# Changing a nanobody's interface with a DjlA domain protein

The target is a co-chaperone DjlA N-terminal domain-containing protein from Bacteroidota.

Target sequence: MKKMNKTEAGFHILTLLSLADGEIHTAETNVILEFLNDHFNDNIDLIKEQAFLRALPHEEYETHFMETVEHFYTVSTEDERHTITRFAMDVVMADESLGKHENTLITKLYDCWDIE

Starting nanobody: EVQLLESGGGLVQPGGSLRLSCAASGFTVSVYMMSWVRQAPGKGPEWVSGINSYRGYTYYADSVKGRFTISRDNSKNTLYLQMNSLRAEDTAVYYCARPGYPPGSDRIDFAYRGQGTLVTVSS

Predicted structure:
Amino acid sequence: MKKMNKTEAGFHILTLLSLADGEIHTAETNVILEFLNDHFNDNIDLIKEQAFLRALPHEEYETHFMETVEHFYTVSTEDERHTITRFAMDVVMADESLGKHENTLITKLYDCWDIE
Amino acid sequence: EVQLLESGGGLVQPGGSLRLSCAASGFTVSVYMMSWVRQAPGKGPEWVSGINSYRGYTYYADSVKGRFTISRDNSKNTLYLQMNSLRAEDTAVYYCARPGYPPGSDRIDFAYRGQGTLVTVSS
């Protein structure tokens, strides 16, 4: 788990940010994968990573999110972090604009990566 | 300085069409999720449509889906809203908007918007 490659870590971060009513939706997954494939070239076993996230208890979402965010920091460049952060904001703003629940995890990502 | 200038509003009959424009300066529209927000008389602001920074995926409120189309022209740094099949309930001041980053400061409020352009749909 803590040895995820950048693409896997990015997938976990972005999927947890795309929550609507506490659920992970397939349509958002496809957009997330397109983004990751455009910017990262690591291998990912999508079936495995989706299964892990679907099985994750809701009370563990924040802990797993923060662990993954910290890991991504150690394996990524500043440019990569800014790239993911911009897309993460697109996801959160779209969800909030569509009337989905307010996402509190995005603030923790900004704090962890110290992005101003 | 960030500036947004909406135009293209006016008086139109139900079933009619209008195209709104938003000229942006001080930033590049393609690097932000740009939105159209409207405010009807006596009501709070309502998000209408957005276009994301990644590949320009578009999003619509249910009330306008199928009738309105958001687009942007990156060479002109301009955002558009094509409004078709207009209804009386579409009457509002329309604003183009850029969200504030980082999210902890102003993410629900559109931190940057123009003066707006009035659309009136009346027979």

The nanobody sits on a mostly helical surface. Its CDR2 loop meets the target's acidic Glu34, Asp38 and Asp90, while CDR1 and CDR3 gather around target Met93. CDR3 also reaches target Met89 and Tyr110.

Numbering is sequential along each chain, and residues belong to the nanobody unless marked as the target's. All structures are computed, and every outcome reflects a predicted interface score rather than a measurement.

## Trial 1: tyrosine 54 to arginine

Tyr54 lies against target Phe35, His39 and Phe87, hydrogen bonding to target Asp38 and nearby backbone. Can arginine take its place?

Result: The variant scores far below the baseline, with no reliable binding pose. Despite the nearby acids, a flexible, charged side chain probably suits this aromatic pocket poorly.

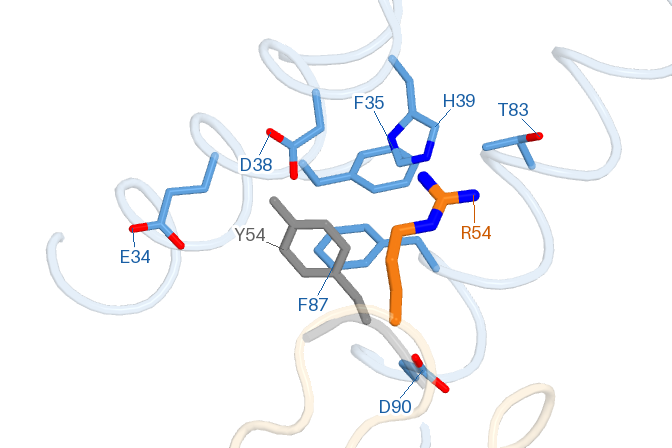
Tyrosine 54 (gray) to arginine (orange), overlaid on the earlier pose, with target Phe35, Asp38 and Phe87 (blue). These views use one predicted model apiece and draw its polar contacts as dashes; the text follows the consensus of the predictions, so the two can differ.

## Trial 2: aspartate 106 to proline

Asp106, in CDR3, makes no consistent contact with the target. Does proline here matter?

Result: Predicted affinity decreases sharply, and the nanobody cannot be placed with confidence. Proline may restrict the backbone in a way the loop cannot accommodate.

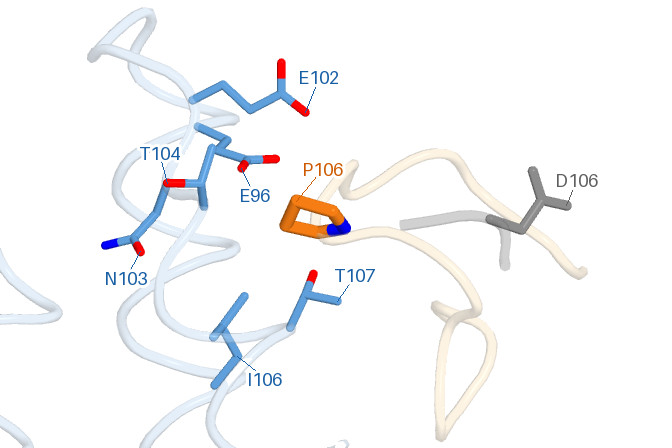
Aspartate 106 to proline, overlaid on the earlier pose near target Asn103 and Thr107.

## Trial 3: valine 31 to glutamate, asparagine 52 to serine, aspartate 106 to glycine

Val31 in CDR1 grazes target Arg86, Asn52 in CDR2 rests on target Asp90, and Asp106 has no steady partner. What happens when all three change?

Result: This design scores above the baseline and replaces it. Glu31 forms a salt bridge with target Arg86, Ser52 stays against target Asp90, and Gly106 makes a backbone hydrogen bond with target Asn103, although Arg107 loses its bridge to target Glu96. Charge pairing and loop freedom could both help, but their effects cannot be separated.

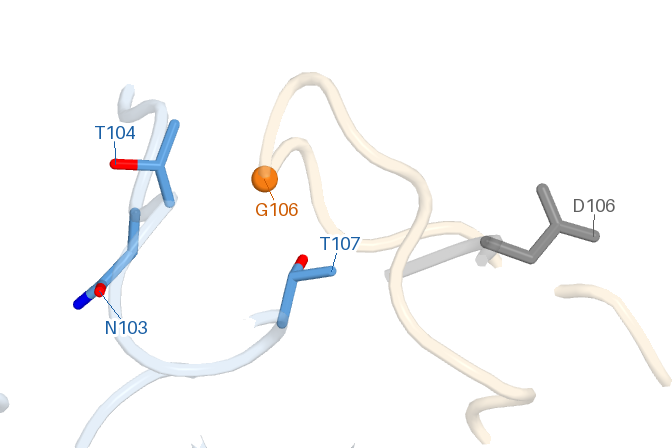
Aspartate 106 to glycine near target Asn103, with the old nanobody overlaid on the new pose.

## Trial 4: phenylalanine 110 to tryptophan

Phe110, in CDR3, touches target Met93 and Leu98. What does a larger ring do?

Result: The score is about level, so the baseline stays. Trp110 keeps target Met93 but loses Leu98, and other CDR3 contacts come and go, perhaps cancelling out.

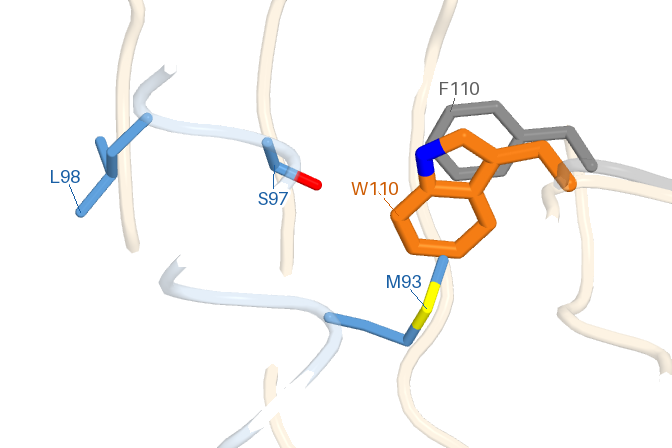
Phenylalanine 110 to tryptophan beside target Met93 and Leu98.

## Trial 5: arginine 55 to glycine

Arg55, in CDR2, forms salt bridges with target Glu34 and Asp38. How does the design fare without this side chain?

Result: It is far inferior by the score, and no dependable pose emerges. The positive charge likely anchors CDR2 on the acidic helix.

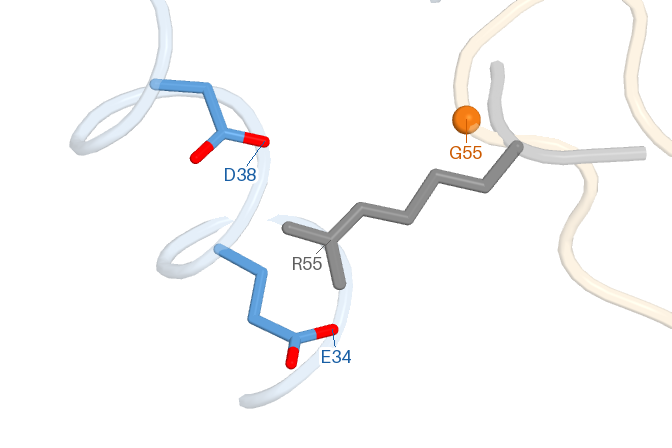
Arginine 55 to glycine beside target Glu34 and Asp38.

## Trial 6: glycine 104 to asparagine

Gly104, in CDR3, only brushes target Thr104 and Thr107. Can a polar side chain engage them?

Result: Predicted affinity is essentially unchanged, and glycine stays. Asn104 merely skims those threonines and target Asp111, apparently adding little.

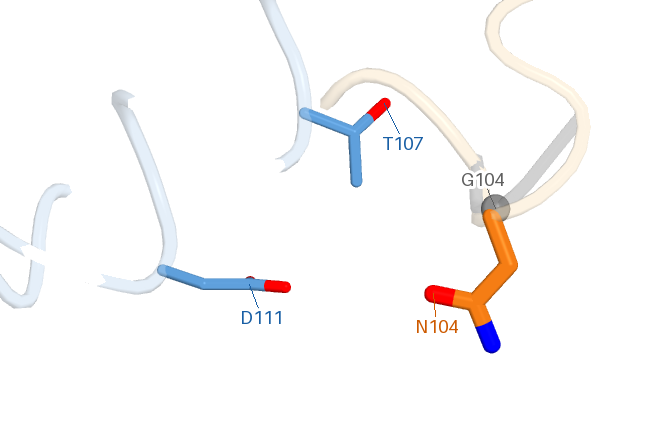
Glycine 104 to asparagine near target Thr107 and Asp111.

## Trial 7: glycine 104 to glutamate

Would a negative charge make more of Gly104's light contact with the same target threonines?

Result: The variant scores about the same and is set aside. Glu104 makes equally faint contact, suggesting a peripheral position.

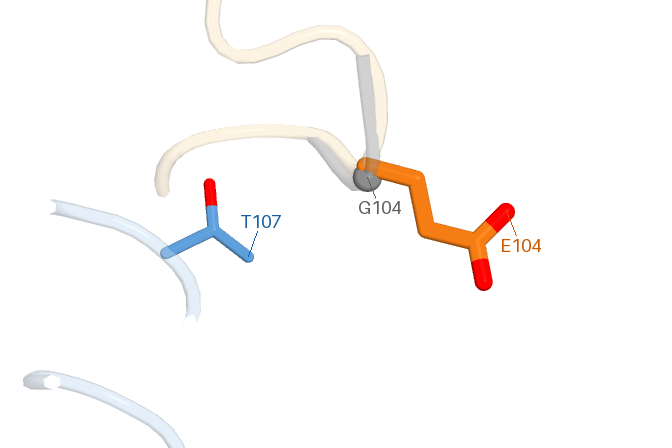
Glycine 104 to glutamate near target Thr107.

## Trial 8: tyrosine 54 to leucine, glycine 104 to isoleucine, isoleucine 108 to phenylalanine

Tyr54 fills the aromatic pocket, Gly104 skims the edge, and CDR3's Ile108 lies on target Met89, Val92 and Met93. Do these hydrophobic replacements fit?

Result: The combination falls far below the baseline, without a trustworthy pose. Losing the Tyr54 ring is a plausible cause, given trial 1, though crowding by Phe108 could contribute.

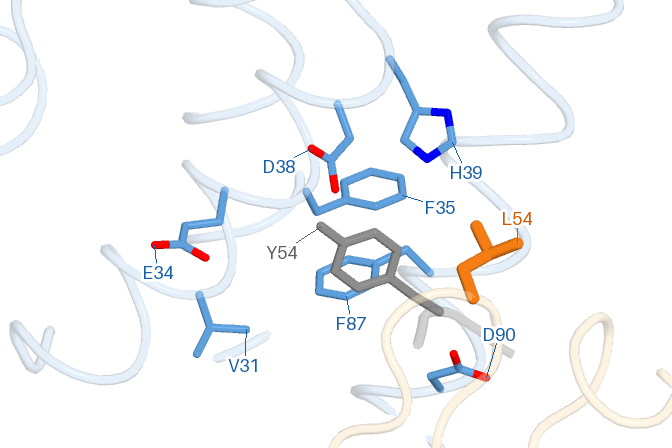
Tyrosine 54 to leucine among target Phe35, His39 and Phe87.

## Trial 9: serine 53 to tryptophan, proline 99 to tryptophan, proline 103 to asparagine

Ser53 in CDR2 hydrogen bonds to target Asp90. In CDR3, Pro99 touches target Met89 and Met93, and the Pro103 backbone bonds to target Thr107. How do these positions take larger residues?

Result: Predicted affinity decreases, and the baseline stands. Trp53 reaches target Arg86 and Phe87, but Trp99 loses target Met89 and Asn103 lacks the bond to target Thr107. Removing two prolines may loosen CDR3, though no single change can be blamed.

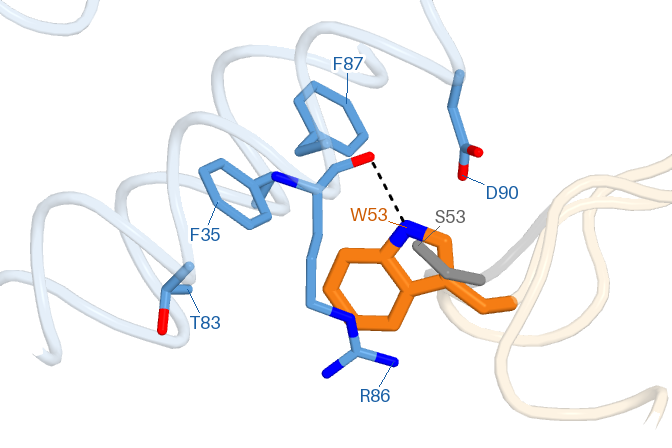
Serine 53 to tryptophan near target Arg86, Phe87 and Asp90.

## Trial 10: methionine 33 to phenylalanine

Met33, in CDR1, rests on target Met93. How does an aromatic ring compare?

Result: The variant is superior by the score and becomes the baseline. Phe33 covers target Asp90 and Ala94 as well as Met93. Its broad, rigid face probably fits this helix better, outweighing a few lost CDR3 contacts, including Gly106's hydrogen bond.

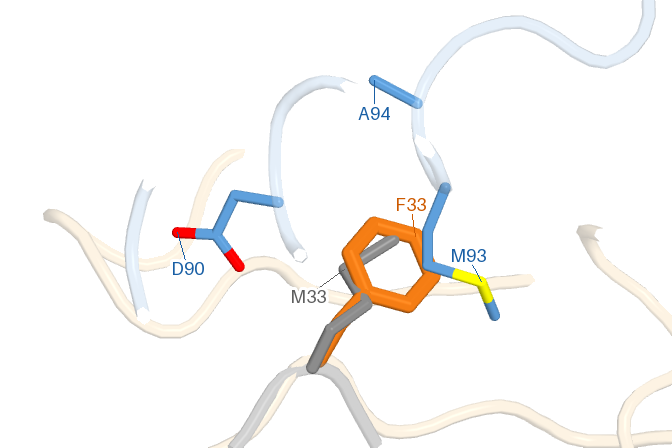
Methionine 33 to phenylalanine beside target Asp90, Met93 and Ala94.

## Trial 11: tyrosine 54 to lysine

Tyr54 contacts target Glu34 and Asp38 alongside the pocket's rings. Could lysine pair with those acids?

Result: Predicted affinity decreases steeply, and the pose becomes uncertain. As with arginine, charge seems unable to replace ring packing.

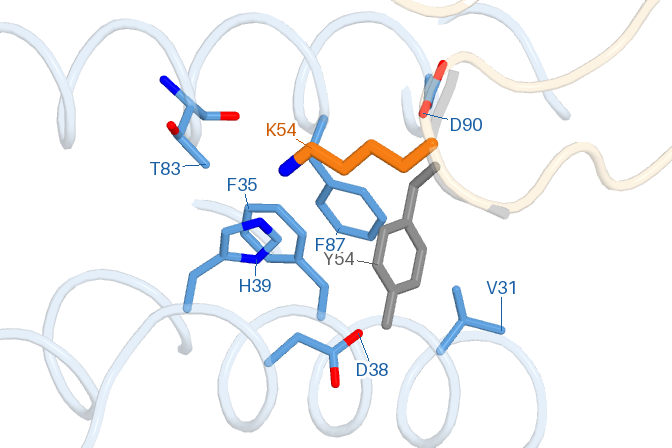
Tyrosine 54 to lysine, overlaid on the earlier pose near target Phe35, Asp38 and Phe87.

## Trial 12: serine 53 to glycine, tyrosine 54 to phenylalanine, arginine 107 to proline

Ser53 and Tyr54 hydrogen bond to target Asp90 and Asp38, respectively. CDR3's Arg107 now bridges to target Glu96 and bonds to the backbone of target Met93 and Ala94. What follows from removing these polar groups?

Result: The design scores far below the baseline. Phe54 stays in the pocket, but all three positions lose their side-chain polar bonds, and Pro107 hardly reaches target Glu96. Those losses, or proline's backbone constraint, may explain the drop.

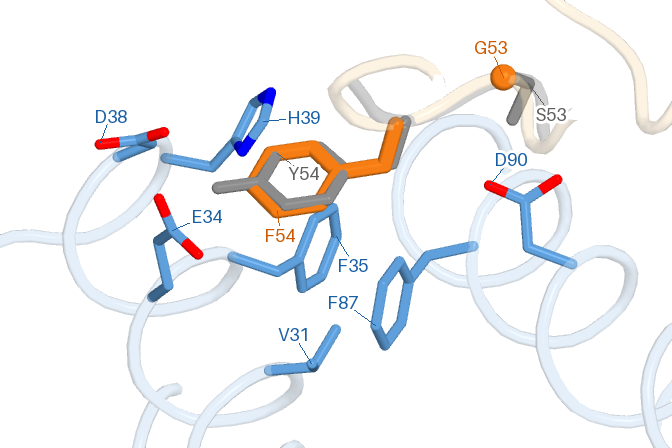
Tyrosine 54 to phenylalanine and serine 53 to glycine near target Phe35, Asp38 and Asp90.

## Trial 13: tyrosine 54 to phenylalanine, tyrosine 101 to phenylalanine, proline 103 to arginine

Tyr54 hydrogen bonds within its pocket. In CDR3, Tyr101 touches target Tyr110 and bonds to target Asp111, while Pro103 meets target Met89 and Ile106. How does Phe54 fare in this company?

Result: The score holds roughly steady, and the baseline is kept. Both phenylalanines preserve most of the packing, while Arg103 just grazes target Thr107. The ring at 54 seems to matter more than its hydroxyl, which points toward the other changes in trial 12.

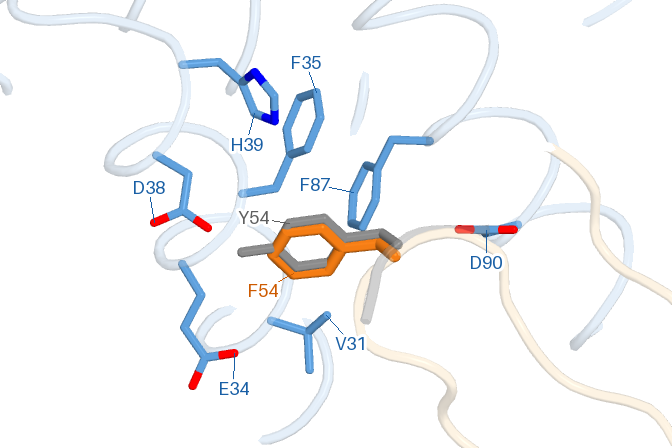
Tyrosine 54 to phenylalanine among target Val31, Phe35 and Phe87.

## Trial 14: glycine 106 to alanine

Gly106 now sits lightly against target Met93 and Asn103. Does a methyl group make a difference?

Result: The two designs are comparable by the score, so glycine remains. Ala106 only brushes target Leu98 and presumably leaves the loop more freedom than proline does.

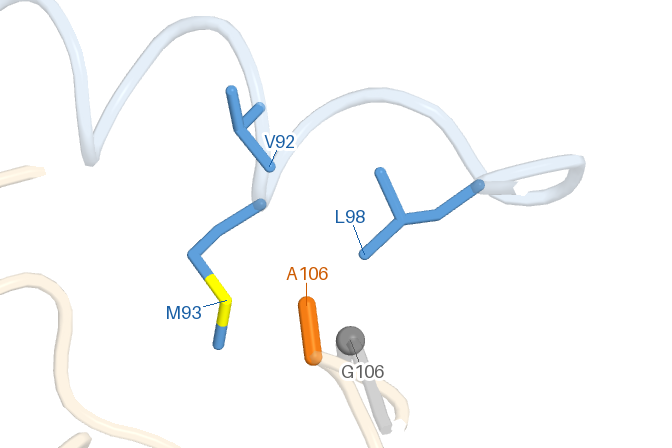
Glycine 106 to alanine near target Met93 and Leu98.

## Trial 15: phenylalanine 33 to asparagine, arginine 55 to tyrosine, arginine 107 to methionine

Phe33 covers target Met93 and its neighbours, while the arginines pair with target Glu34, Asp38 and Glu96. Can different, neutral side chains serve?

Result: This variant is far inferior by the score and has no convincing pose. Lost salt bridges are a likely factor, echoing trial 5, and losing the Phe33 ring may add to the cost.

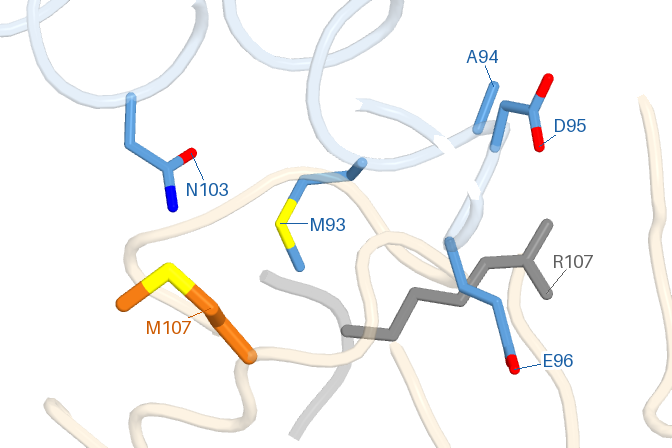
Arginine 107 to methionine, overlaid on the earlier pose near target Ala94 and Glu96.

## Trial 16: phenylalanine 33 to leucine, proline 99 to tryptophan, arginine 107 to asparagine

Phe33 spans target Asp90, Met93 and Ala94, Pro99 touches target Met89, and Arg107 pairs with target Glu96. What does redistributing their bulk do?

Result: Predicted affinity decreases greatly, and the pose shifts. Leu33 retains only target Met93, Trp99 stays on target Met89, and Asn107 finds no steady partner. Reduced packing and the missing salt bridge may together unsettle the interface.

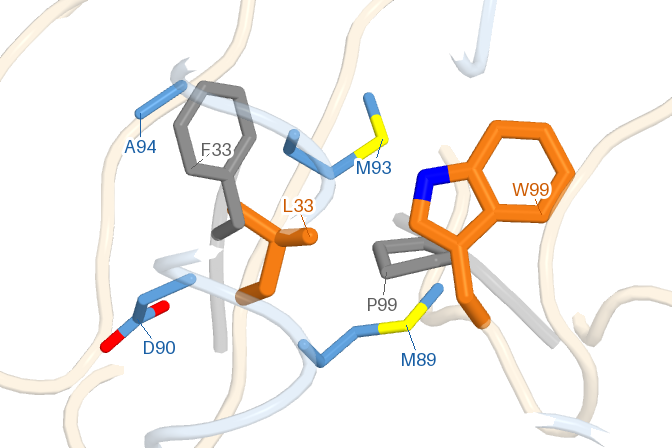
Phenylalanine 33 to leucine and proline 99 to tryptophan near target Met89 and Met93.

## What this target wants from a binder

The best design comes from trial 10 and carries valine 31 to glutamate, methionine 33 to phenylalanine, asparagine 52 to serine and aspartate 106 to glycine. It scores far above the start, with moderate confidence in its predicted interface.

Final sequence: EVQLLESGGGLVQPGGSLRLSCAASGFTVSEYFMSWVRQAPGKGPEWVSGISSYRGYTYYADSVKGRFTISRDNSKNTLYLQMNSLRAEDTAVYYCARPGYPPGSGRIDFAYRGQGTLVTVSS

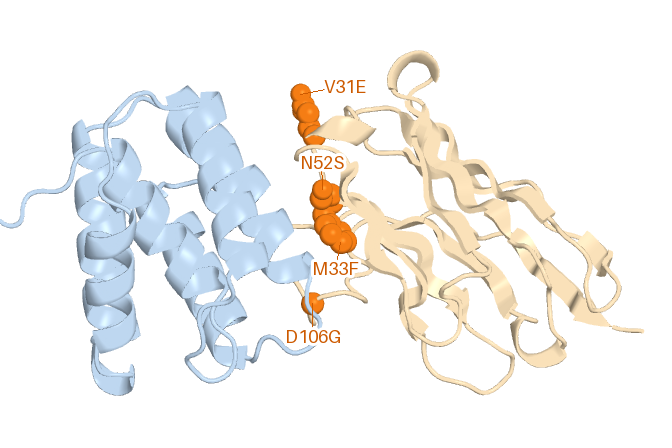
The final complex, with the target pale blue, the nanobody pale orange and changed side chains as orange spheres.

The predictions favor an aromatic ring at position 54 against target Phe35 and Phe87, arginine at 55 facing target Glu34 and Asp38, and phenylalanine at 33 over target Met93 and Ala94. On evidence from combined changes only, they also favor Glu31 opposite target Arg86, serines at 52 and 53 beside target Asp90, and Arg107 reaching target Glu96.

They tolerate polar residues at 104, glycine or alanine at 106, and tryptophan at 110. They argue against proline at 106, a flexible positive side chain at 54, and stripping away the arginines that meet the target's acids.